Researcher: The target is the UPF0125 protein DRR06_08270 from Pseudomonadota: MNDTPESNADHKISIEVAYALPDQQKIIQLDVPPGTTAREAVRLSRIVDSFPDIDIDNATMGVFSQVLGSKGLPGPDEYRLLARDRVEIYRPLLVDPKEVRKQRAAKARQARAEKKQGGTT

The starting binder is a nanobody: QGQLVESGGGLVQPGGSLRLSCADAGDISSSIYMAWYRQAPGKERELVARILGDGDTNYADFVKGRFTISRDNAKSTLYLQMNSLKPEDTAMYYCARYEYSGSGGFGKFYWGQGTRVTVSA

In silico complex, binder last:
């Protein structure tokens, strides 16, 4: 009778981290521990190696185009990922073309271009 | 485009059952994510159950074993069978779906307007 020791089960969940530019997108598939939050997954993906301009600490993030921290949802530091989630990193404030036109019309001063591509519902 | 209409909510005694329905006039076969969320007054909106395009499901810990999510693509309808209802299940229940964009960028997330579920004696 062969007693094997209890195996160390490093169960991970498979998720994606995505970042979209106007004419391309980057999707990184990775395995993370259960309980990993959306922001932790973005750090683990190392997506900033390809896009150093992403400010991970302050970026607006979502899952399936639903902005984390909106509509009563948990924010990126509190949302624990489920298997097959896709964490989306949104470009800052100027993702709305109407906002871009408004900012240019308001002119040189740093106008508050807040938010978020598609972050409005 | 795509408006979600929930029905099937109502007043029910503890231990009772309800079946929520969510119909969409659009074609849901392209949806890779459909879900039920709920929100009680003063609380965060929280995932109840979700179903992915291949039929894979996830349930919140508080509802596992009591609720069953399903979808019927031919009828463009999402269901939530709710059994053994408890007073803490009292909330507004929202249907949601995610439609993948075929032209780059991220898809679009749609919310329904909600159906009220009240569980009380």
């Amino acid at each position: 009778m062969n007693d094997t020791p209890e195996s160390n089960a490093d169960h991970k969940i498979s998720i994606e981290v995505a970042y979209a530019l106007p004419d391309q997108q980057k999707i990184i598939q990775l395995d993370v521990p259960p309980g990993t939050t959306a922001r932790e997954a973005v750090r683990l993906s190392r997506i900033v190696d390809s896009f150093p301009d992403i400010d991970i600490d302050n970026a607006t993030m979502g899952v399936f185009s639903q902005v984390l921290g909106s509509k009563g949802l948990p924010g990126p530091d509190e949302y624990r990922l489920l298997a097959r989630d896709r964490v989306e990193i949104y470009r800052p404030l100027l993702v709305d073309p109407k906002e871009v036109r408004k900012q240019r019309a308001a002119k040189a001063r740093q106008a508050r271009a807040e938010k978020k591509q598609g972050g409005t519902t | 485009q795509g408006q979600l209409v929930e029905s099937g909510g109502g007043l029910v005694q503890p231990g009772g059952s309800l079946r929520l329905s969510c119909a969409d006039a659009g074609d849901i076969s392209s949806s890779i994510y459909m879900a039920w969320y709920r929100q009680a007054p003063g609380k965060e909106r929280e995932l109840v159950a979700r179903i992915l395009g291949d039929g894979d499901t996830n349930y919140a810990d508080f509802v596992k074993g009591r609720f069953t999510i399903s979808r019927d693509n031919a009828k463009s309808t999402l269901y939530l069978q709710m059994n053994s209802l408890k007073p803490e299940d009292t909330a507004m229940y929202y249907c949601a779906r995610y439609e993948y964009s075929g032209s780059g960028g991220f898809g679009k997330f749609y919310w329904g307007q909600g159906t009220r579920v009240t569980v009380s004696a």

Where do they meet?

Modeller: The site centres on target F64, S65 and Q66, with loop stretches K71 to P74 and L82 to D85, and a patch formed by A18 to A20, E88 and Y90. The nanobody uses both its CDR loops and its framework. Numbering runs sequentially along each chain, not by an antibody scheme. All structures and effects on binding here are computed predictions, not measurements.

Researcher: In the binder's CDR2, R50 lies against target L82, hydrogen-bonds to the A83 backbone and forms a salt bridge with D85. What does R50→Y do?

Modeller: It ranks lower than the start, with no reliable binding pose. Tyrosine lacks the positive charge that pairs with target D85 and may miss the backbone hydrogen bond too, which could account for the drop. R50 stays.

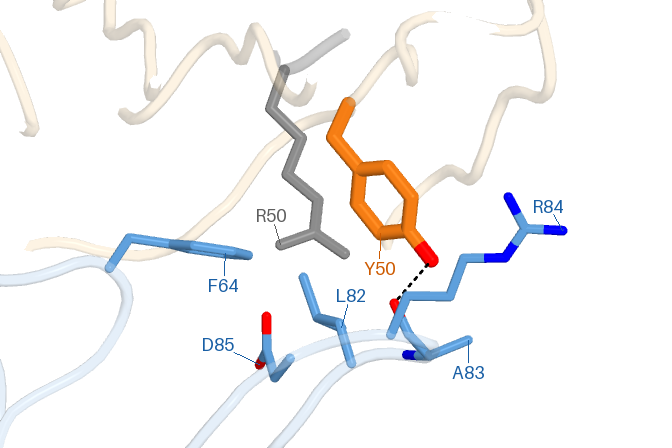
R50→Y near target L82, A83 and D85, with the old side chain gray, the new one orange and target residues blue. Dashes in these pictures mark polar contacts in a single prediction; the text follows the consensus of the predictions, so the two can differ.

Researcher: Y33 in CDR1 rests on target F64, and D54 in CDR2 forms a salt bridge with target R84. How about Y33→G + D54→G?

Modeller: That design ranks lower than the start and cannot be placed with confidence. The glycines remove both a ring and a charge, and may loosen the loops, but their effects cannot be separated.

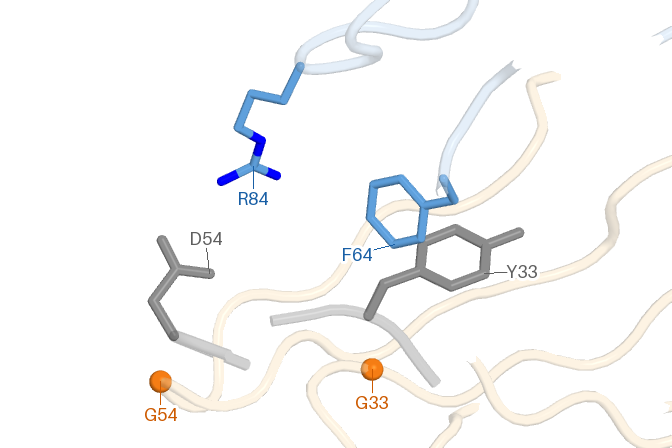
Y33→G + D54→G with target F64 and R84.

Researcher: And I32→Y + E99→S? I32 in CDR1 touches target F64, while E99 in CDR3 has no steady partner.

Modeller: The pair ranks about level with the start and is not kept. Y32 still meets target F64 and S99 finds no lasting contact, while binder R50 stops leaning on target L82. Position 32 seems to accept either bulky side chain.

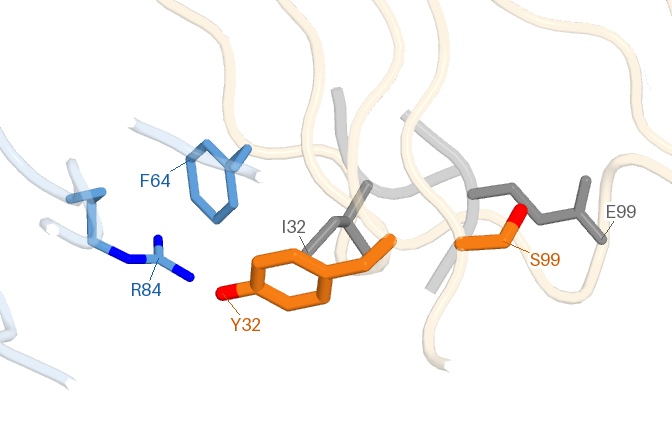
I32→Y + E99→S with target F64 and R84.

Researcher: F106 in CDR3 sits against target A18, Y19, A20, E88 and Y90. What happens with F106→R?

Modeller: It ranks below the start, and its placement is uncertain. Arginine could in principle pair with target E88, but a flexible, charged side chain is probably a poor match for the surrounding alanines and tyrosines.

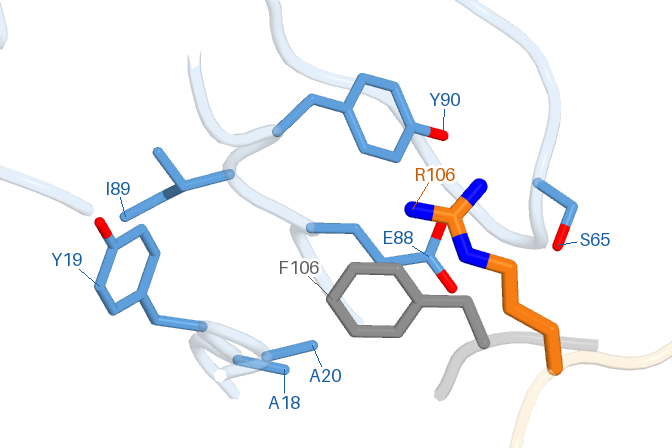
F106→R among target A18, Y19, A20, E88 and Y90.

Researcher: Binder L52 lies along target R84, and binder F109 covers target F64, S65 and Q66. What about L52→P + F109→I?

Modeller: This ranks lower than the start, without a dependable pose. Proline may distort CDR2, and isoleucine puts a branch close to the CDR3 backbone. Either mutation could be responsible.

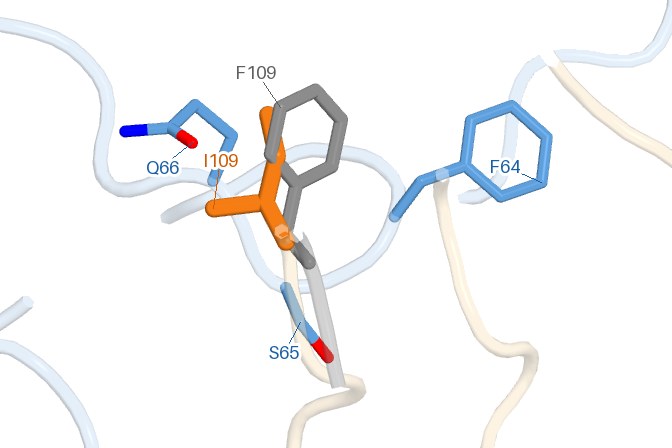
F109→I laid onto the earlier design's pose, beside target F64, S65 and Q66.

Researcher: Back at binder F106, on the patch around target A20 and Y90, how does F106→L fare?

Modeller: Lower than the start, and no clear binding arrangement emerges. Leucine is hydrophobic but lacks the broad, flat ring, so hydrophobicity alone appears insufficient in this version of the loop.

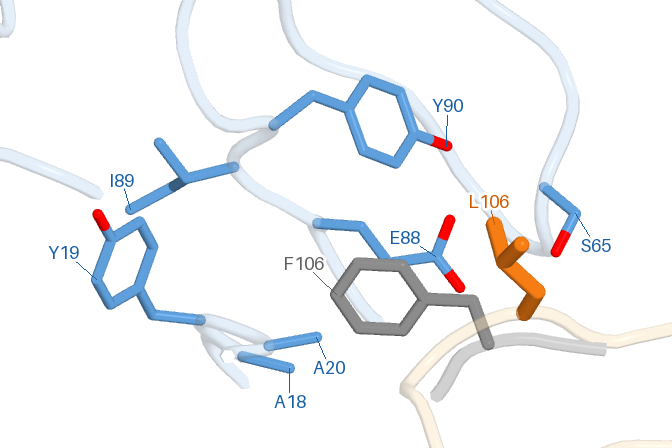
F106→L with target A18, Y19, A20, E88 and Y90.

Researcher: Its neighbour G107 hydrogen-bonds through its backbone to target S65. What does G107→K give?

Modeller: A lower rank, so the start remains the best design so far. The pose is too uncertain to read contacts from. A long side chain may crowd the interface, or the loop may need glycine's backbone freedom.

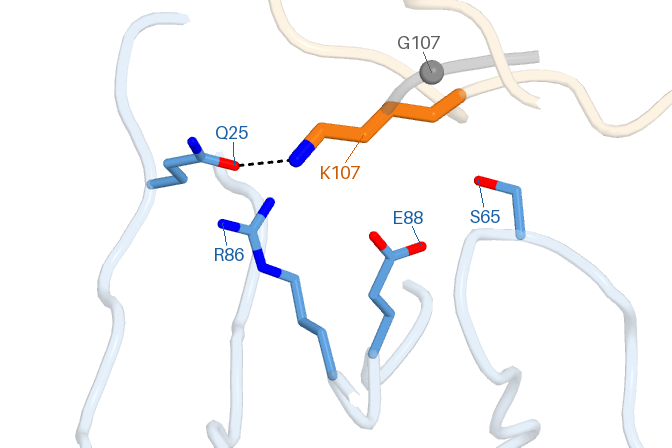
G107→K near target Q25, S65, R86 and E88.

Researcher: Y98 in CDR3 presses against target F64 and S65. What about Y98→D?

Modeller: It ranks higher and becomes the best design so far. D98 only grazes target F64, and the nearby contacts shift: binder L52 now reaches F64, binder F109 leaves it, and binder D56 adds close packing to its salt bridge with target R84. Removing the bulky ring may let CDR2 settle more snugly. The next designs carry D98.

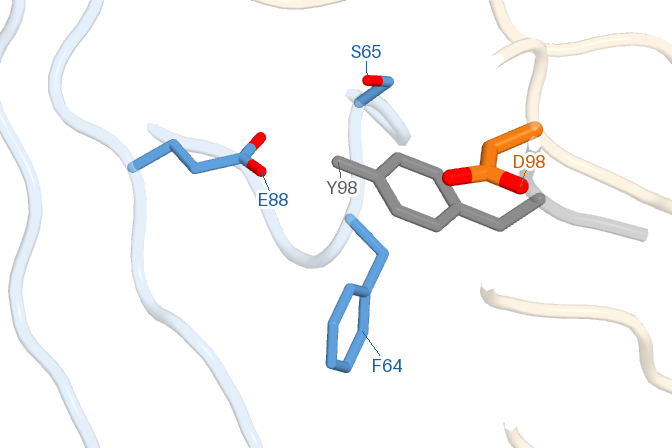
Y98→D beside target F64, S65 and E88.

Researcher: Take D56→E + K108→Y. Binder D56 has that hold on target R84, and K108 in CDR3 just brushes target S65.

Modeller: Together they rank lower than the best design so far. E56 loses the salt bridge and hardly reaches target R84, while Y108 stays marginal at target S65. Glutamate keeps the charge, but its extra carbon may misplace it. This design alone cannot assign the blame.

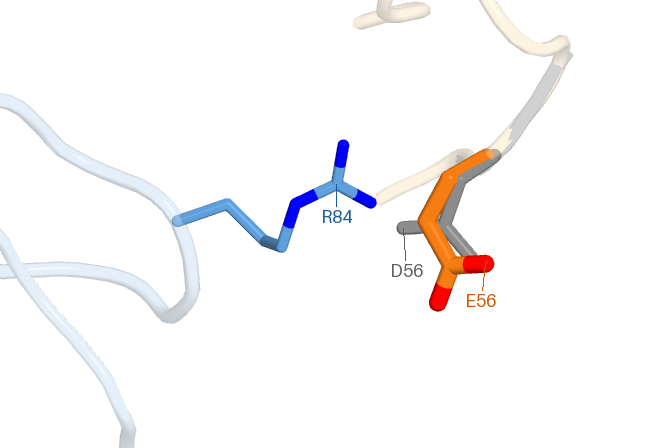
D56→E beside target R84, with the old binder laid onto the new pose.

Researcher: What about K108→Y alone, from the same faint contact with target S65?

Modeller: That also ranks lower, so the previous drop need not come from E56. Y108 skims target S65 much as lysine does, and the contacts do not explain the result. K108 stays.

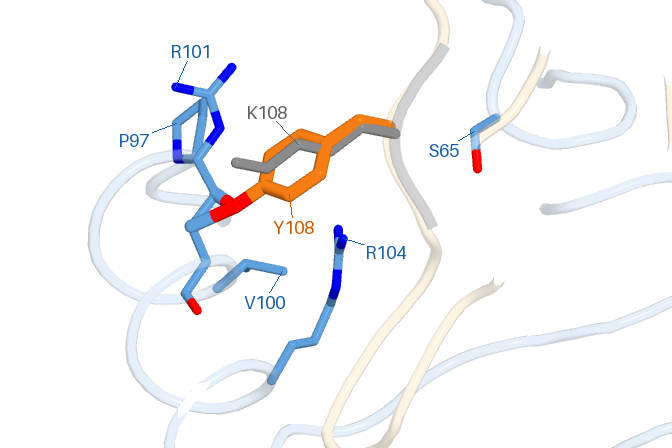
K108→Y with target S65, P97, V100, R101 and R104, the old binder laid onto the new pose.

Researcher: Binder D98 is at the fringe of target F64, and binder F106 still occupies the patch around target A20 and Y90. How does D98→Y + F106→G do?

Modeller: It ranks far lower than the best design so far and has no trustworthy pose. It undoes a favourable mutation while stripping away a side chain with broad contact, and both probably contribute.

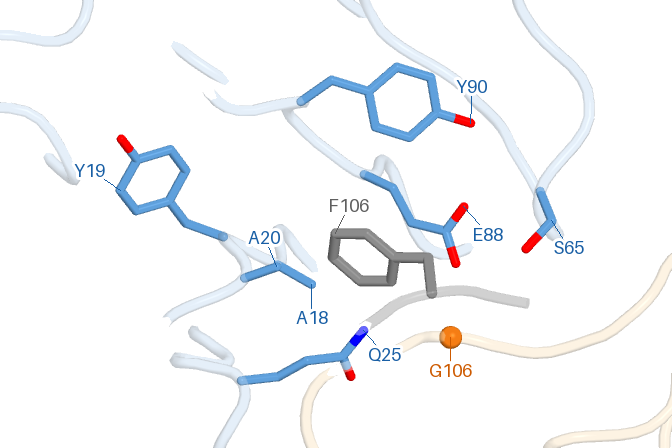
F106→G with target A18, Y19, A20, E88 and Y90.

Researcher: Binder L52 now touches target F64 and R84, whereas G104 in CDR3 has no regular contact. What of L52→W + G104→L?

Modeller: The design ranks lower, with its position on the target unresolved. Tryptophan may be too large between those target residues, or leucine may restrict CDR3. Neither is kept.

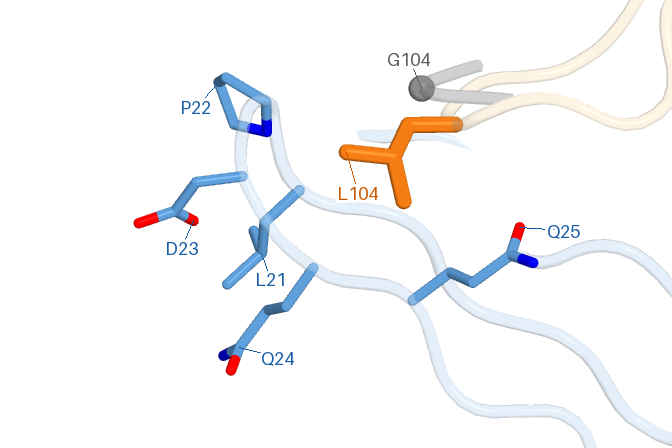
G104→L near target L21, P22, D23, Q24 and Q25.

Researcher: Binder F109 now rests on target S65 and Q66. What follows from F109→L?

Modeller: A far lower rank than the best design so far, and no convincing pose. Branched leucine may fit awkwardly where the flat ring lies, though that does not show that the ring itself is required.

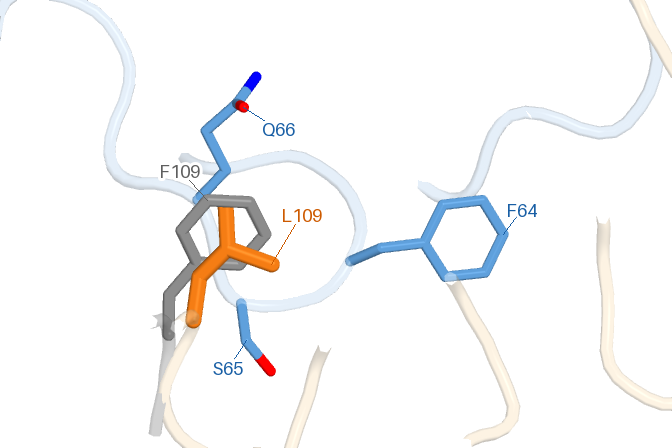
F109→L beside target F64, S65 and Q66.

Researcher: N58 in CDR2 lies against target L82. And N58→L?

Modeller: It ranks far lower, and the binder cannot be placed reliably. Two leucines might be expected to pack well, so that contact does not explain the loss. Asparagine's polar amide may help support CDR2, and N58 is retained.

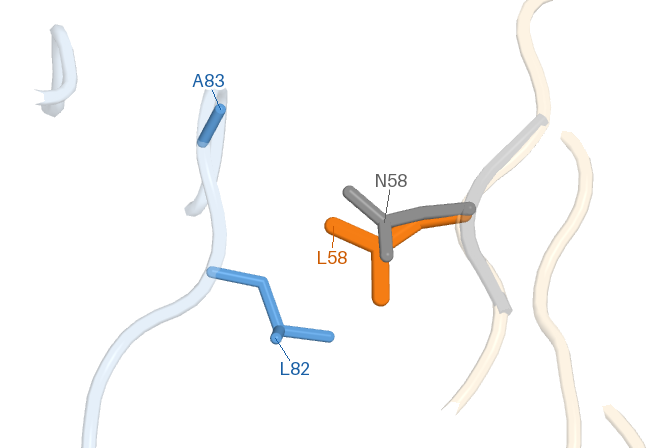
N58→L laid onto the earlier design's pose, near target L82 and A83.

Researcher: In CDR3, G105 makes glancing contact with target A20, and F109 lies on target S65 and Q66. What does G105→P + F109→A do?

Modeller: This ranks far higher and becomes the best design so far, so both mutations join D98. P105 now sits against target A20, while A109 keeps contact with target S65 but gives up Q66. Proline may stiffen the loop and add nonpolar surface beside binder F106, and alanine may be small enough to avoid the awkward fit suspected for leucine. Since they come together, neither can take the credit alone.

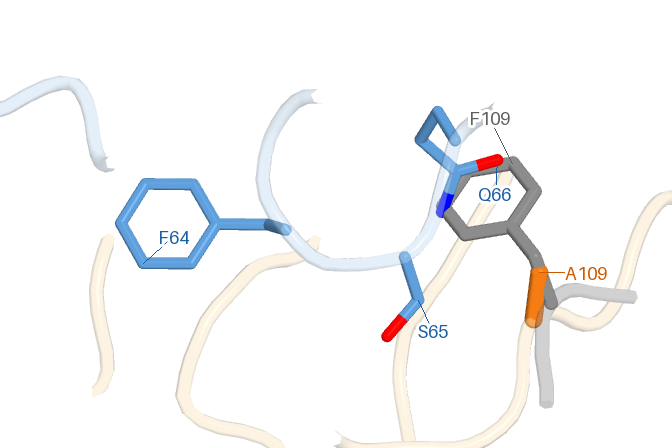
F109→A with target F64, S65 and Q66.

Researcher: Binder Y33 rests on target F64, and Y59 in CDR2 only just reaches target L82. How about Y33→R + Y59→L?

Modeller: Against the best design so far it ranks far lower, with no settled pose. Trading an aromatic partner of target F64 for a charged one is a plausible cause, consistent with the earlier design containing Y33→G. Both designs carry a second mutation, however.

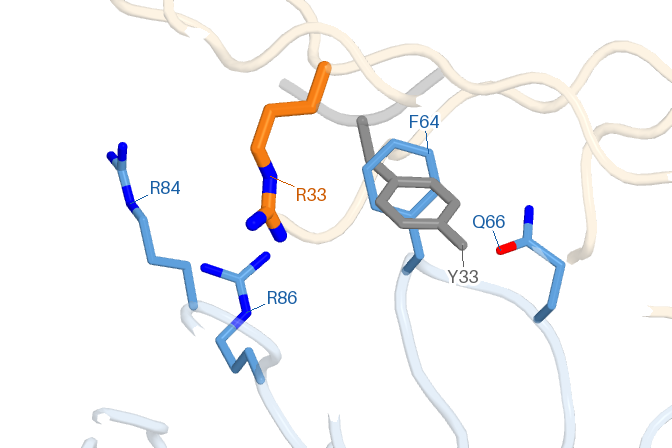
Y33→R near target F64, Q66, R84 and R86.

Researcher: And Y59→D + F106→I? Binder Y59 has that light touch on target L82, and binder F106 spans target A18 to A20, E88 and Y90.

Modeller: It ranks about the same, so the best design so far is unchanged. D59 has no steady contact. I106 keeps only target E88 and Y90, while binder P105 gains target A18 and I27. Proline may be covering part of the vacated patch, which could explain why isoleucine is tolerated here while leucine ranks lower in the starting loop.

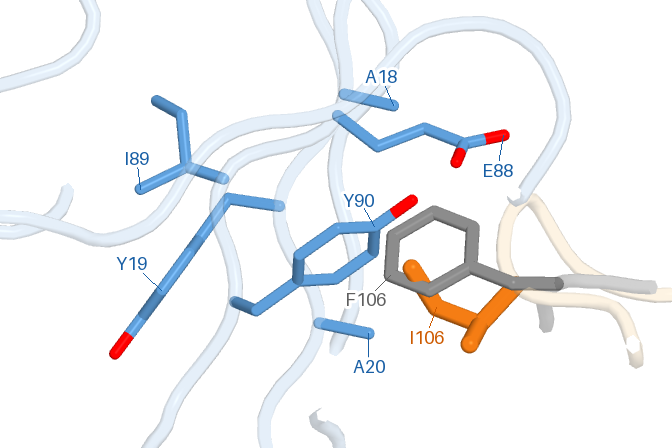
F106→I among target A18, Y19, A20, E88 and Y90.

Researcher: Binder G107 still makes its backbone hydrogen bond to target S65. What about G107→Q?

Modeller: It ranks lower than the best design so far. Q107 keeps the backbone bond and adds a side-chain hydrogen bond to target S65, so the contacts do not account for the drop. With lysine also ranking lower, the loop probably prefers glycine's small size or flexibility.

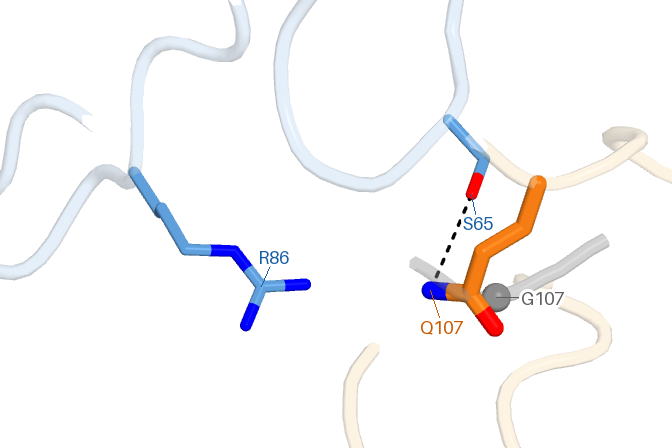
G107→Q beside target S65 and R86.

Researcher: Which design is best overall?

Modeller: The one carrying Y98→D + G105→P + F109→A. It ranks far higher than the start, and its predicted interface is moderately confident. Its sequence is: QGQLVESGGGLVQPGGSLRLSCADAGDISSSIYMAWYRQAPGKERELVARILGDGDTNYADFVKGRFTISRDNAKSTLYLQMNSLKPEDTAMYYCARDEYSGSGPFGKAYWGQGTRVTVSA

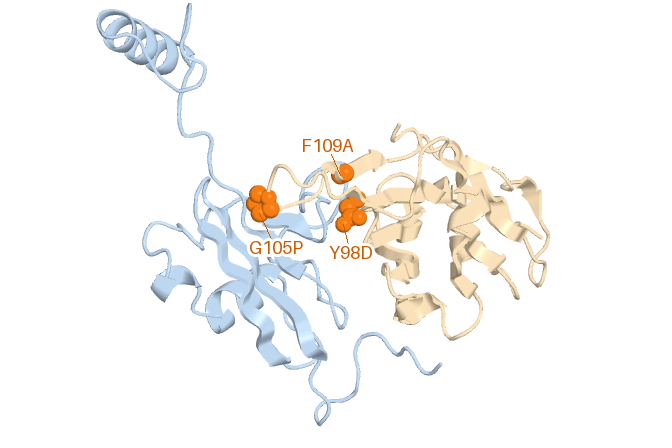
The whole final complex, with the target pale blue, the binder pale orange and the side chains that differ from the start as orange spheres.

Researcher: What does this target want from a binder?

Modeller: In CDR3, the predictions favour nonpolar cover for the patch around target A20 and Y90, supplied by P105 and F106. Isoleucine at 106 is tolerated in a design that has the proline. Near target F64 and S65 they favour small side chains: aspartate at 98, glycine at 107 and, together with P105, alanine at 109. Lysine is preferred to tyrosine at 108.

Elsewhere, the favoured design surrounds target F64 with hydrophobic binder residues I32, Y33 and L52. Binder D54 and D56 offer negative charges to target R84, binder R50 hydrogen-bonds to the target A83 backbone, and binder L47 and N58 meet target L82. Framework residues Y37, E44, R45 and W111 hold target Q66 and the K71 to P74 loop, though no mutation probes them.

The predictions argue most strongly against leucine at 58 or 109. They also disfavour tyrosine at 50, long side chains at 107, and replacing the ring at 106 when nothing else covers its patch.